Researcher: The target is the small subunit of exodeoxyribonuclease VII from an unclassified Elusimicrobiota bacterium, possibly just one domain of it. The binder is an antibody Fv.

Target sequence: MSCNNKDVGEVLVNEKISYSESFEELSKILDSIEGENVEIDSLALKVKRATELIKILRNKLKKTETEIKEIVKEFEEV

Starting design: VH: EVKLVESGGDLVKPGGSLKLSCAASGFTFSDYAMSWVRQTPDKRLEWVATISDKGSYIYYPDSVKGRFTISRDNAKNTLYLQMSSLKSEDTAMYYCARNLFLTSMAIDYWGQGTTVTVSS VL: DIELTQSPSSLTVTAGEKVTMSCKSSQSLYNEDSEANYLTWYQQKPGQPPKLLIYWASDRFSGVPDRFTGSGSGRDFTLTISSVQAEDLAVYYCQNDGYYTATFGAGTKLELK

This is the structural model for those sequences.
């Protein structure tokens, strides 16, 4: 079963943006930059936000790679 | 020029209802998440509600959840706040606010505010 | 919930002086994925709505003079005005701007002698 909110009954402290939310916002920023009506005064801010979202996405992927490697290592140890 | 103009603030009795409106201009309204933030008489700022650009995601603090409803009409460039079961602690200046980024609670533009007074 | 404690509650200074004010968070505002601190500063002049000064703890919003500097990380943050001018008389608020929720500090009021 896929759950849109986290399937955790825990108190979440300092909730963080998810991979899918980061990707959706980044995609929207890129579409707005490529559109015919790009506001030049807002371009610098959009680029800064896109850069932040790219960093978030890269670091989430690194964590996923690490988790996969740990799982694979456990299978190899069996 | 980004402009946010609130209206609908009034004097109401406890338990009453009120609907605030915010007319937005000078930017593509449908591209931005929007918020309501209030300032109480002691000058403290409190976040009240946030709605995503398409209206698909809505967030409230526990203090207003179940009593307040944020909504938007992107065709009319208008943000709304429906308030019900009003209490004296809801007395404040209510600001219409544009979120800096789609998934951030930081605010880059604020309206001038509309005053809501809840008293017997 | 995250609590923000601002100090001092008010400051009185002479024009041209350097001013430093503090915002302390009950929890870290550092995001490991972005490597940024989600702390925002606002300026509110009398009779006006707040205006954005600083986001991500240290980034100046467009049009904000470079005499305003945000610094700090984790739980401890500072707003510095290098040479206070008359138009800087305001209340300064910090905010955690993490996703899904937001809280504000009580503000620091800046006055000129």
């Amino acid at each position: 079963m896929s759950c849109n909110n986290k399937d955790v009954g825990e108190v979440l402290v300092n909730e963080k943006i998810s991979y899918s939310e980061s990707f959706e916002e980044l995609s929207k920023i890129l579409d707005s930059i490529e559109g015919e009506n790009v506001e030049i005064d807002s371009l610098a801010l959009k680029v800064k936000r896109a850069t932040e979202l790219i960093k978030i996405l890269r670091n989430k992927l690194k964590k996923t790679e690490t988790e996969i490697k740990e799982i694979v290592k456990e299978f190899e140890e069996v | 020029e980004v402009k946010l103009v609130e209206s609908g603030g009034d004097l109401v009795k406890p338990g009453g209802s009120l609907k605030l409106s915010c007319a937005a201009s000078g930017f593509t309204f449908s591209d931005y998440a929007m918020s309501w933030v209030r300032q109480t008489p002691d000058k403290r700022l409190e976040w009240v509600a946030t709605i995503s650009d398409k209206g698909s995601y809505i967030y409230y603090p526990d203090s207003v959840k179940g009593r307040f409803t944020i909504s938007r009409d992107n065709a009319k460039n208008t943000l709304y706040l429906q308030m019900s079961s009003l209490k004296s602690e809801d007395t404040a200046m209510y600001y219409c606010a544009r979120n800096l980024f789609l998934t951030s609670m930081a605010i880059d533009y604020w309206g001038q505010g509309t005053t809501v007074t809840v008293s017997s | 919930d995250i609590e923000l404690t601002q100090s001092p509650s008010s400051l009185t200074v002479t024009a041209g002086e350097k001013v430093t004010m503090s915002c302390k968070s009950s929890q870290s505002l550092y995001n490991e994925d972005s490597e940024a601190n989600y702390l925002t500063w606002y300026q509110q002049k009398p009779g006006q709505p707040p205006k954005l000064l600083i986001y991500w703890a240290s980034d100046r919003f467009s049009g904000v003079p470079d005499r305003f500097t945000g610094s700090g990380s984790g739980r401890d943050f500072t707003l510095t005005i290098s040479s206070v001018q008359a138009e800087d008389l305001a209340v300064y608020y910090c905010q955690n701007d993490g996703y899904y929720t937001a809280t504000f500090g009580a503000g620091t009021k800046l006055e000129l002698k």

Where does the antibody sit?

Modeller: On a largely helical, highly charged surface, with hydrophobic footholds at L45, I56 and loop residue I17. Target residues have no prefix, H: and L: mark the antibody's heavy and light chains, and numbering is sequential along each chain. Every structure and binding outcome here is computed, not measured.

Researcher: In CDR-L1, L:E32 only grazes K16 and N59. What does L:E32D do?

Modeller: It is predicted to bind more tightly and becomes the template, the design that further substitutions build on. The aspartate forms salt bridges with K16 and K63, and L:N31 settles against K16. The shorter side chain probably places its charge better between the lysines.

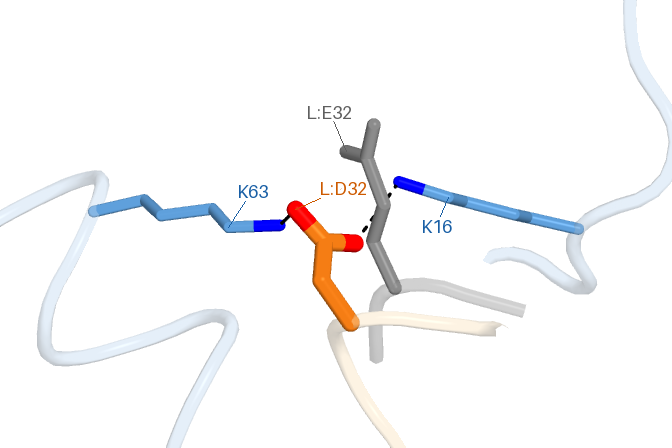
L:E32D with K16 and K63, showing the old side chain in gray, the new in orange and target residues in blue. Dashes in these pictures mark polar contacts in a single prediction; the description keeps to bonds found in a majority of the models.

Researcher: What if L:D32F replaces that lysine-bridging aspartate?

Modeller: This candidate scores below the template. Phenylalanine merely brushes N59, the antibody shifts, and neighbouring contacts with K16, K55 and K60 loosen. A neutral ring presumably cannot replace a well-placed charge.

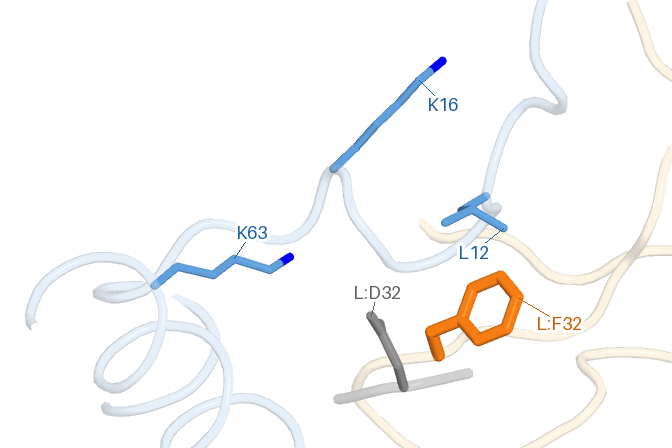
L:D32F with L12, K16 and K63.

Researcher: Consider H:Y59P/H:L100I/L:A36H. H:Y59 in CDR-H2 has no steady contact, H:L100 in CDR-H3 rests against L45, and L:A36 in CDR-L1 hardly reaches E52.

Modeller: It is predicted to bind better, and all three substitutions join the template. Histidine lies against E52 and hydrogen-bonds to it, isoleucine keeps the L45 contact, and proline has no steady partner. The new bond is a plausible cause, but no candidate isolates it.

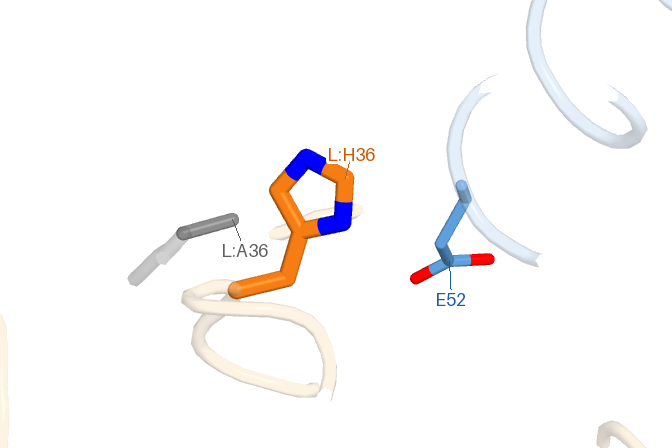
L:A36H with E52.

Researcher: And H:D53Y/L:E35Y/L:Y38M? H:D53 in CDR-H2 pairs with K28. In CDR-L1, L:E35 pairs with K55 and L:Y38 hydrogen-bonds to E52.

Modeller: That scores far below the template. The new tyrosines hydrogen-bond to E24 and N59 respectively, while methionine has no steady contact. E52 gains a bond from L:S34 but loses those from L:Y38 and L:W56. Giving up salt bridges while disturbing E52 probably outweighs the gains.

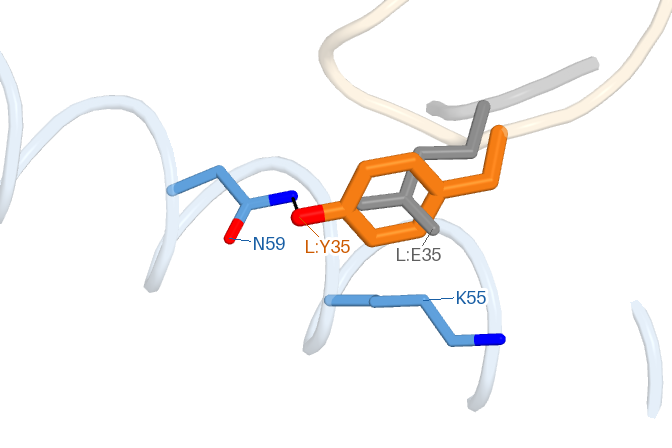
L:E35Y with K55 and N59.

Researcher: What about H:L102P/H:M105F/L:H36R? In CDR-H3, H:L102 hydrogen-bonds to E25 through its backbone and H:M105 has no steady partner. L:H36 bonds to E52.

Modeller: Predicted binding is much weaker. Proline, which lacks a backbone NH, touches E25 without the bond. Arginine likewise touches E52 without bonding, and phenylalanine finds no partner. The antibody moves and L:W56 loses its E52 bond too, so missing hydrogen bonds are a likely cause.

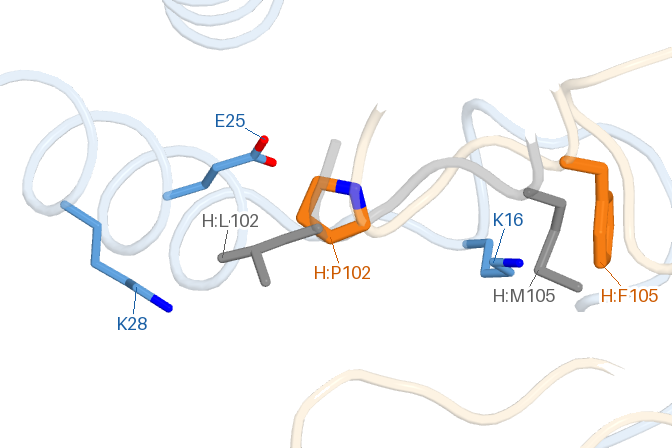
H:L102P/H:M105F with K16, E25 and K28.

Researcher: Take H:L102F/L:D33N/L:Y99I. H:L102 holds E25, L:D33 in CDR-L1 forms salt bridges with K60 and K63, and L:Y99 in CDR-L3 touches I17 and hydrogen-bonds to E21.

Modeller: This is predicted to bind far worse. Phenylalanine preserves the backbone bond, but asparagine trades the salt bridges for a hydrogen bond to K63, and isoleucine meets K16 and I17 while abandoning E21. In the shifted complex, H:D31 also releases K28. The lost charge pairing and E21 bond may share the blame.

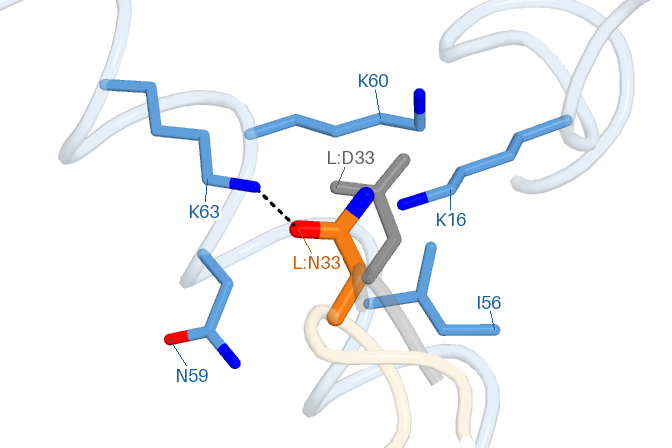
L:D33N with K16, I56, N59, K60 and K63.

Researcher: L:D59 in CDR-L2 forms a salt bridge with K48. How does L:D59E fare?

Modeller: It scores about level, so the template stays. Glutamate keeps the bridge and lies against K48, while L:Y55 loses its hydrogen bond to that lysine. There seems to be room for either length.

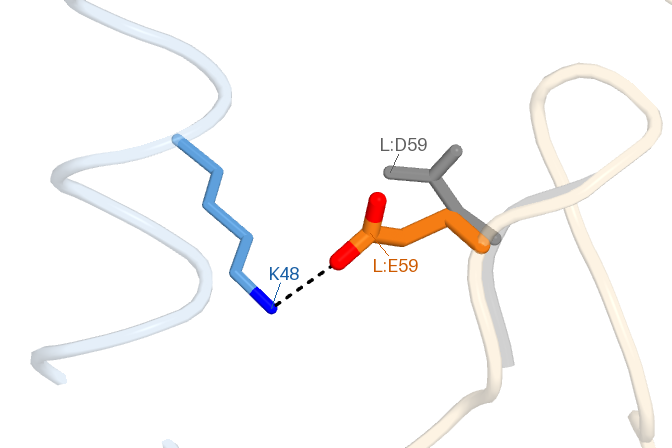
L:D59E with K48.

Researcher: And H:D53T/L:S34L/L:E35D? The original acids pair with K28 and K55, and L:S34 in CDR-L1 nestles against E52 and I56.

Modeller: It is predicted to bind much more weakly. Leucine adds contact with K55, including a backbone hydrogen bond, but neither threonine nor the new aspartate holds the target. The antibody shifts, breaking the L:D32 salt bridges and the bond from H:T103 to E25. New CDR-H2 contacts apparently cannot compensate.

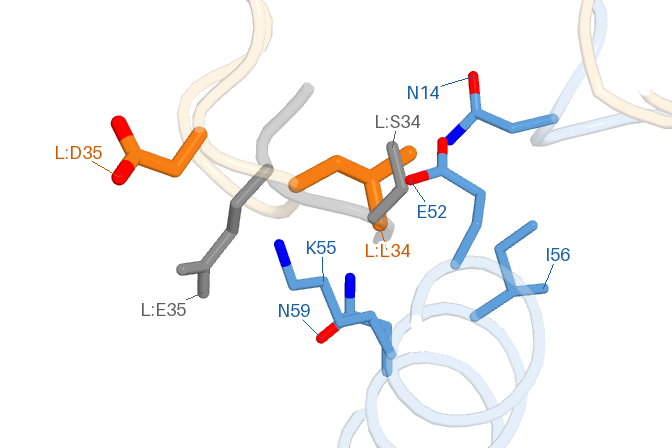
L:S34L/L:E35D with N14, E52, K55, I56 and N59.

Researcher: L:W56 in CDR-L2 lies against K48 and E52, hydrogen-bonding to the latter. What happens with L:W56Y?

Modeller: The candidate scores below the template. Tyrosine bonds to both R49 and E52 but leaves K48, which also loses its bond from L:Y55. Tryptophan's broader ring may matter more than an added polar contact.

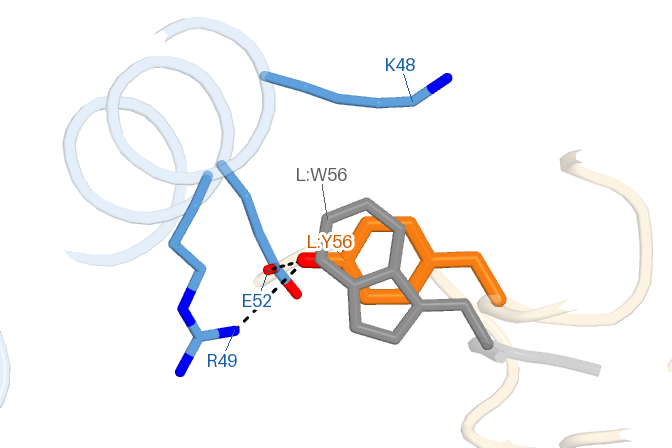
L:W56Y with K48, R49 and E52.

Researcher: What does L:D59Q do, removing the charge that pairs with K48?

Modeller: Predicted binding is essentially unchanged, and the template stands. Glutamine still touches K48, though the salt bridge and the L:Y55 hydrogen bond disappear. Together with L:D59E, this suggests neither interaction is essential.

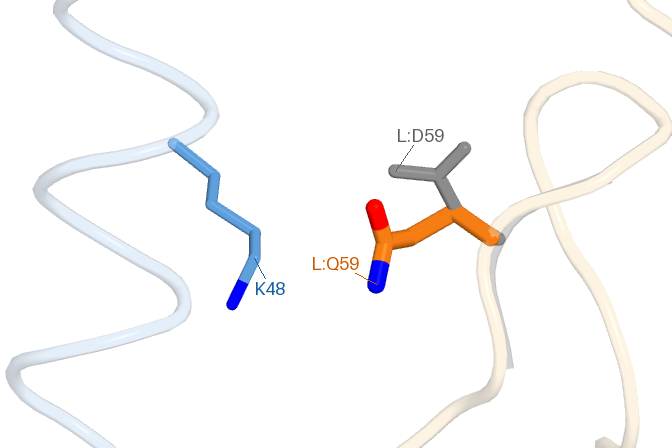
L:D59Q with K48.

Researcher: Consider H:F101L/L:L29A/L:Y38W. H:F101 in CDR-H3 covers L45 and R49, L:L29 in CDR-L1 skims N14, and L:Y38 bonds to E52.

Modeller: It scores far below the template. Leucine keeps those contacts and adds I29, alanine has no steady partner, and tryptophan leaves E52 for V13 and R49. The repositioned antibody gains heavy-chain contacts but loses the L:D32 bridges and the H:L102 backbone bond. Tryptophan's bulk could be responsible, though its effect is not isolated.

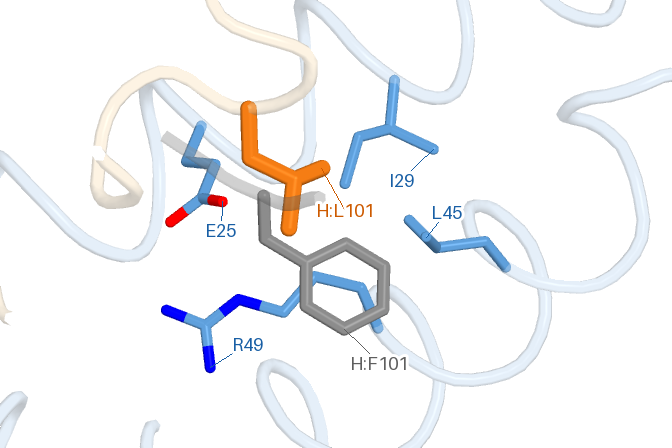
H:F101L with E25, I29, L45 and R49.

Researcher: H:D31 in CDR-H1 makes a salt bridge with K28. What about H:D31Q?

Modeller: It scores about the same and is not adopted. Glutamine only grazes S32 and K46, while H:T103 gains contact with E25. Perhaps H:D53 is partner enough for K28.

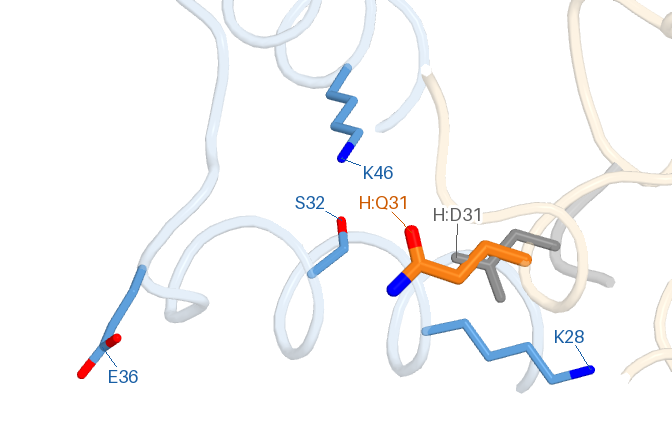
H:D31Q with K28, S32, E36 and K46.

Researcher: And H:D53Y/H:S56E/L:Y55W? H:D53 pairs with K28, nearby H:S56 has no steady contact, and framework residue L:Y55 touches L45 and bonds to K48.

Modeller: That is predicted to bind worse. Tyrosine bonds to E24 and leans on K28, glutamate finds no partner, and tryptophan rests against L45 and K48. The antibody shifts and L:H36 loses its E52 bond. That loss and the missing H:D53 salt bridge are plausible causes.

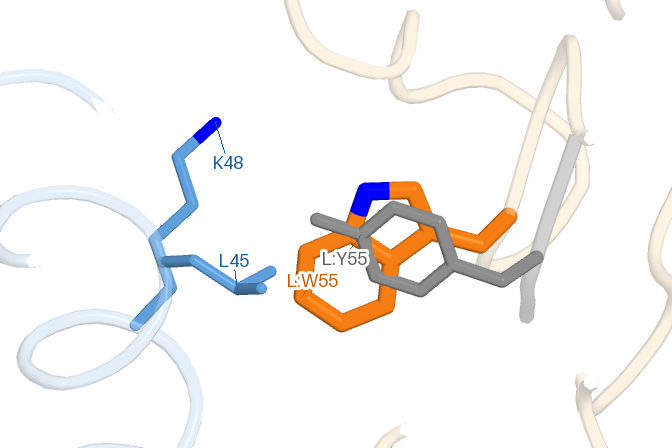
L:Y55W with L45 and K48.

Researcher: How does H:F101L/H:L102S/L:S62N fare? H:F101 contacts L45 and R49, H:L102 holds E25, and L:S62 in CDR-L2 hydrogen-bonds to D41.

Modeller: It is predicted to bind far more weakly. Leucine and asparagine retain their predecessors' contacts, but serine scarcely reaches the target and loses the E25 bond. The shifted antibody picks up contacts at E39 and D41 while losing others at I17, K28 and K63. A larger side chain at H:102 may help seat the loop.

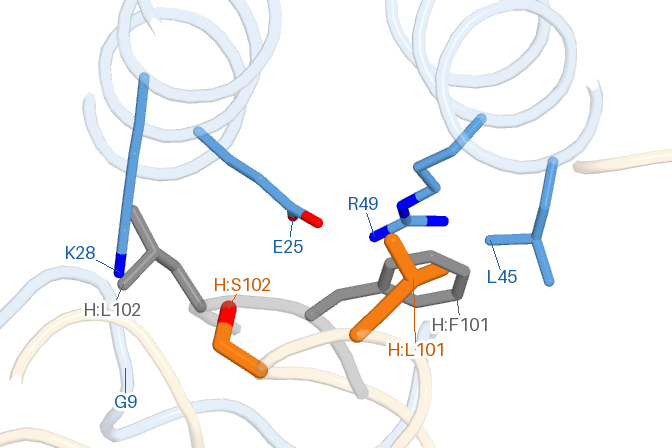
H:F101L/H:L102S with G9, E25, K28, L45 and R49.

Researcher: What about L:S34A/L:H36L/L:Y55F? L:S34 touches E52 and I56, L:H36 bonds to E52, and L:Y55 bonds to K48 beside L45.

Modeller: This scores below the template. The nonpolar replacements keep their packing, but those hydrogen bonds vanish, the antibody moves, and L:W56 stops bonding to E52. The E52 losses probably matter more, since both L:D59 candidates shed the K48 bond without evident cost.

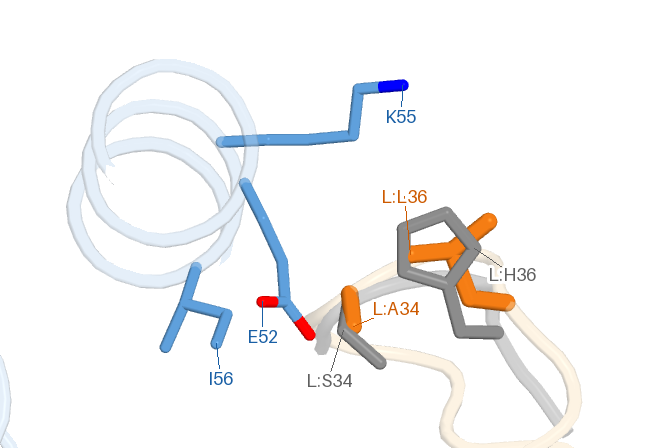
L:S34A/L:H36L with E52, K55 and I56.

Researcher: Which design comes out best overall?

Modeller: The one carrying H:Y59P/H:L100I/L:E32D/L:A36H. It scores far above the start, with moderate confidence in its predicted interface.

Final design: VH: EVKLVESGGDLVKPGGSLKLSCAASGFTFSDYAMSWVRQTPDKRLEWVATISDKGSYIPYPDSVKGRFTISRDNAKNTLYLQMSSLKSEDTAMYYCARNIFLTSMAIDYWGQGTTVTVSS VL: DIELTQSPSSLTVTAGEKVTMSCKSSQSLYNDDSEHNYLTWYQQKPGQPPKLLIYWASDRFSGVPDRFTGSGSGRDFTLTISSVQAEDLAVYYCQNDGYYTATFGAGTKLELK

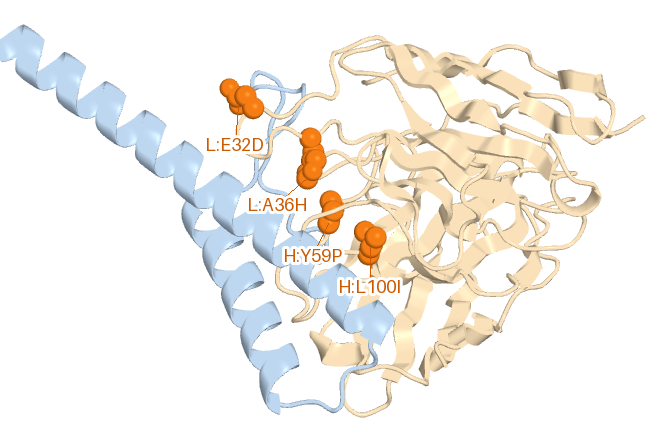
The final complex, with the target pale blue, the binder pale orange and side chains that differ from the start as orange spheres.

Researcher: What does this target want from a binder?

Modeller: The predictions favor an acidic CDR-L1, most clearly aspartate at L:32 between K16 and K63. They also prefer tryptophan to tyrosine at L:56, against K48 and E52.

Combined substitutions give less certain support to L:D33 facing K60 and K63, L:E35 facing K55, H:D53 facing K28, and the hydrogen-bond donors L:H36 and L:Y38 around E52. In CDR-H3, the favored design has hydrophobic H:I100 and H:F101 over L45, with the H:L102 backbone and polar H:T103 holding E25.

Not every salt bridge counts equally, as H:D31 and L:D59 each tolerate glutamine. The predictions mainly discourage neutralizing the CDR-L1 acids, stripping donors from E52, and combinations that put proline or serine at H:102, even when new contacts appear elsewhere.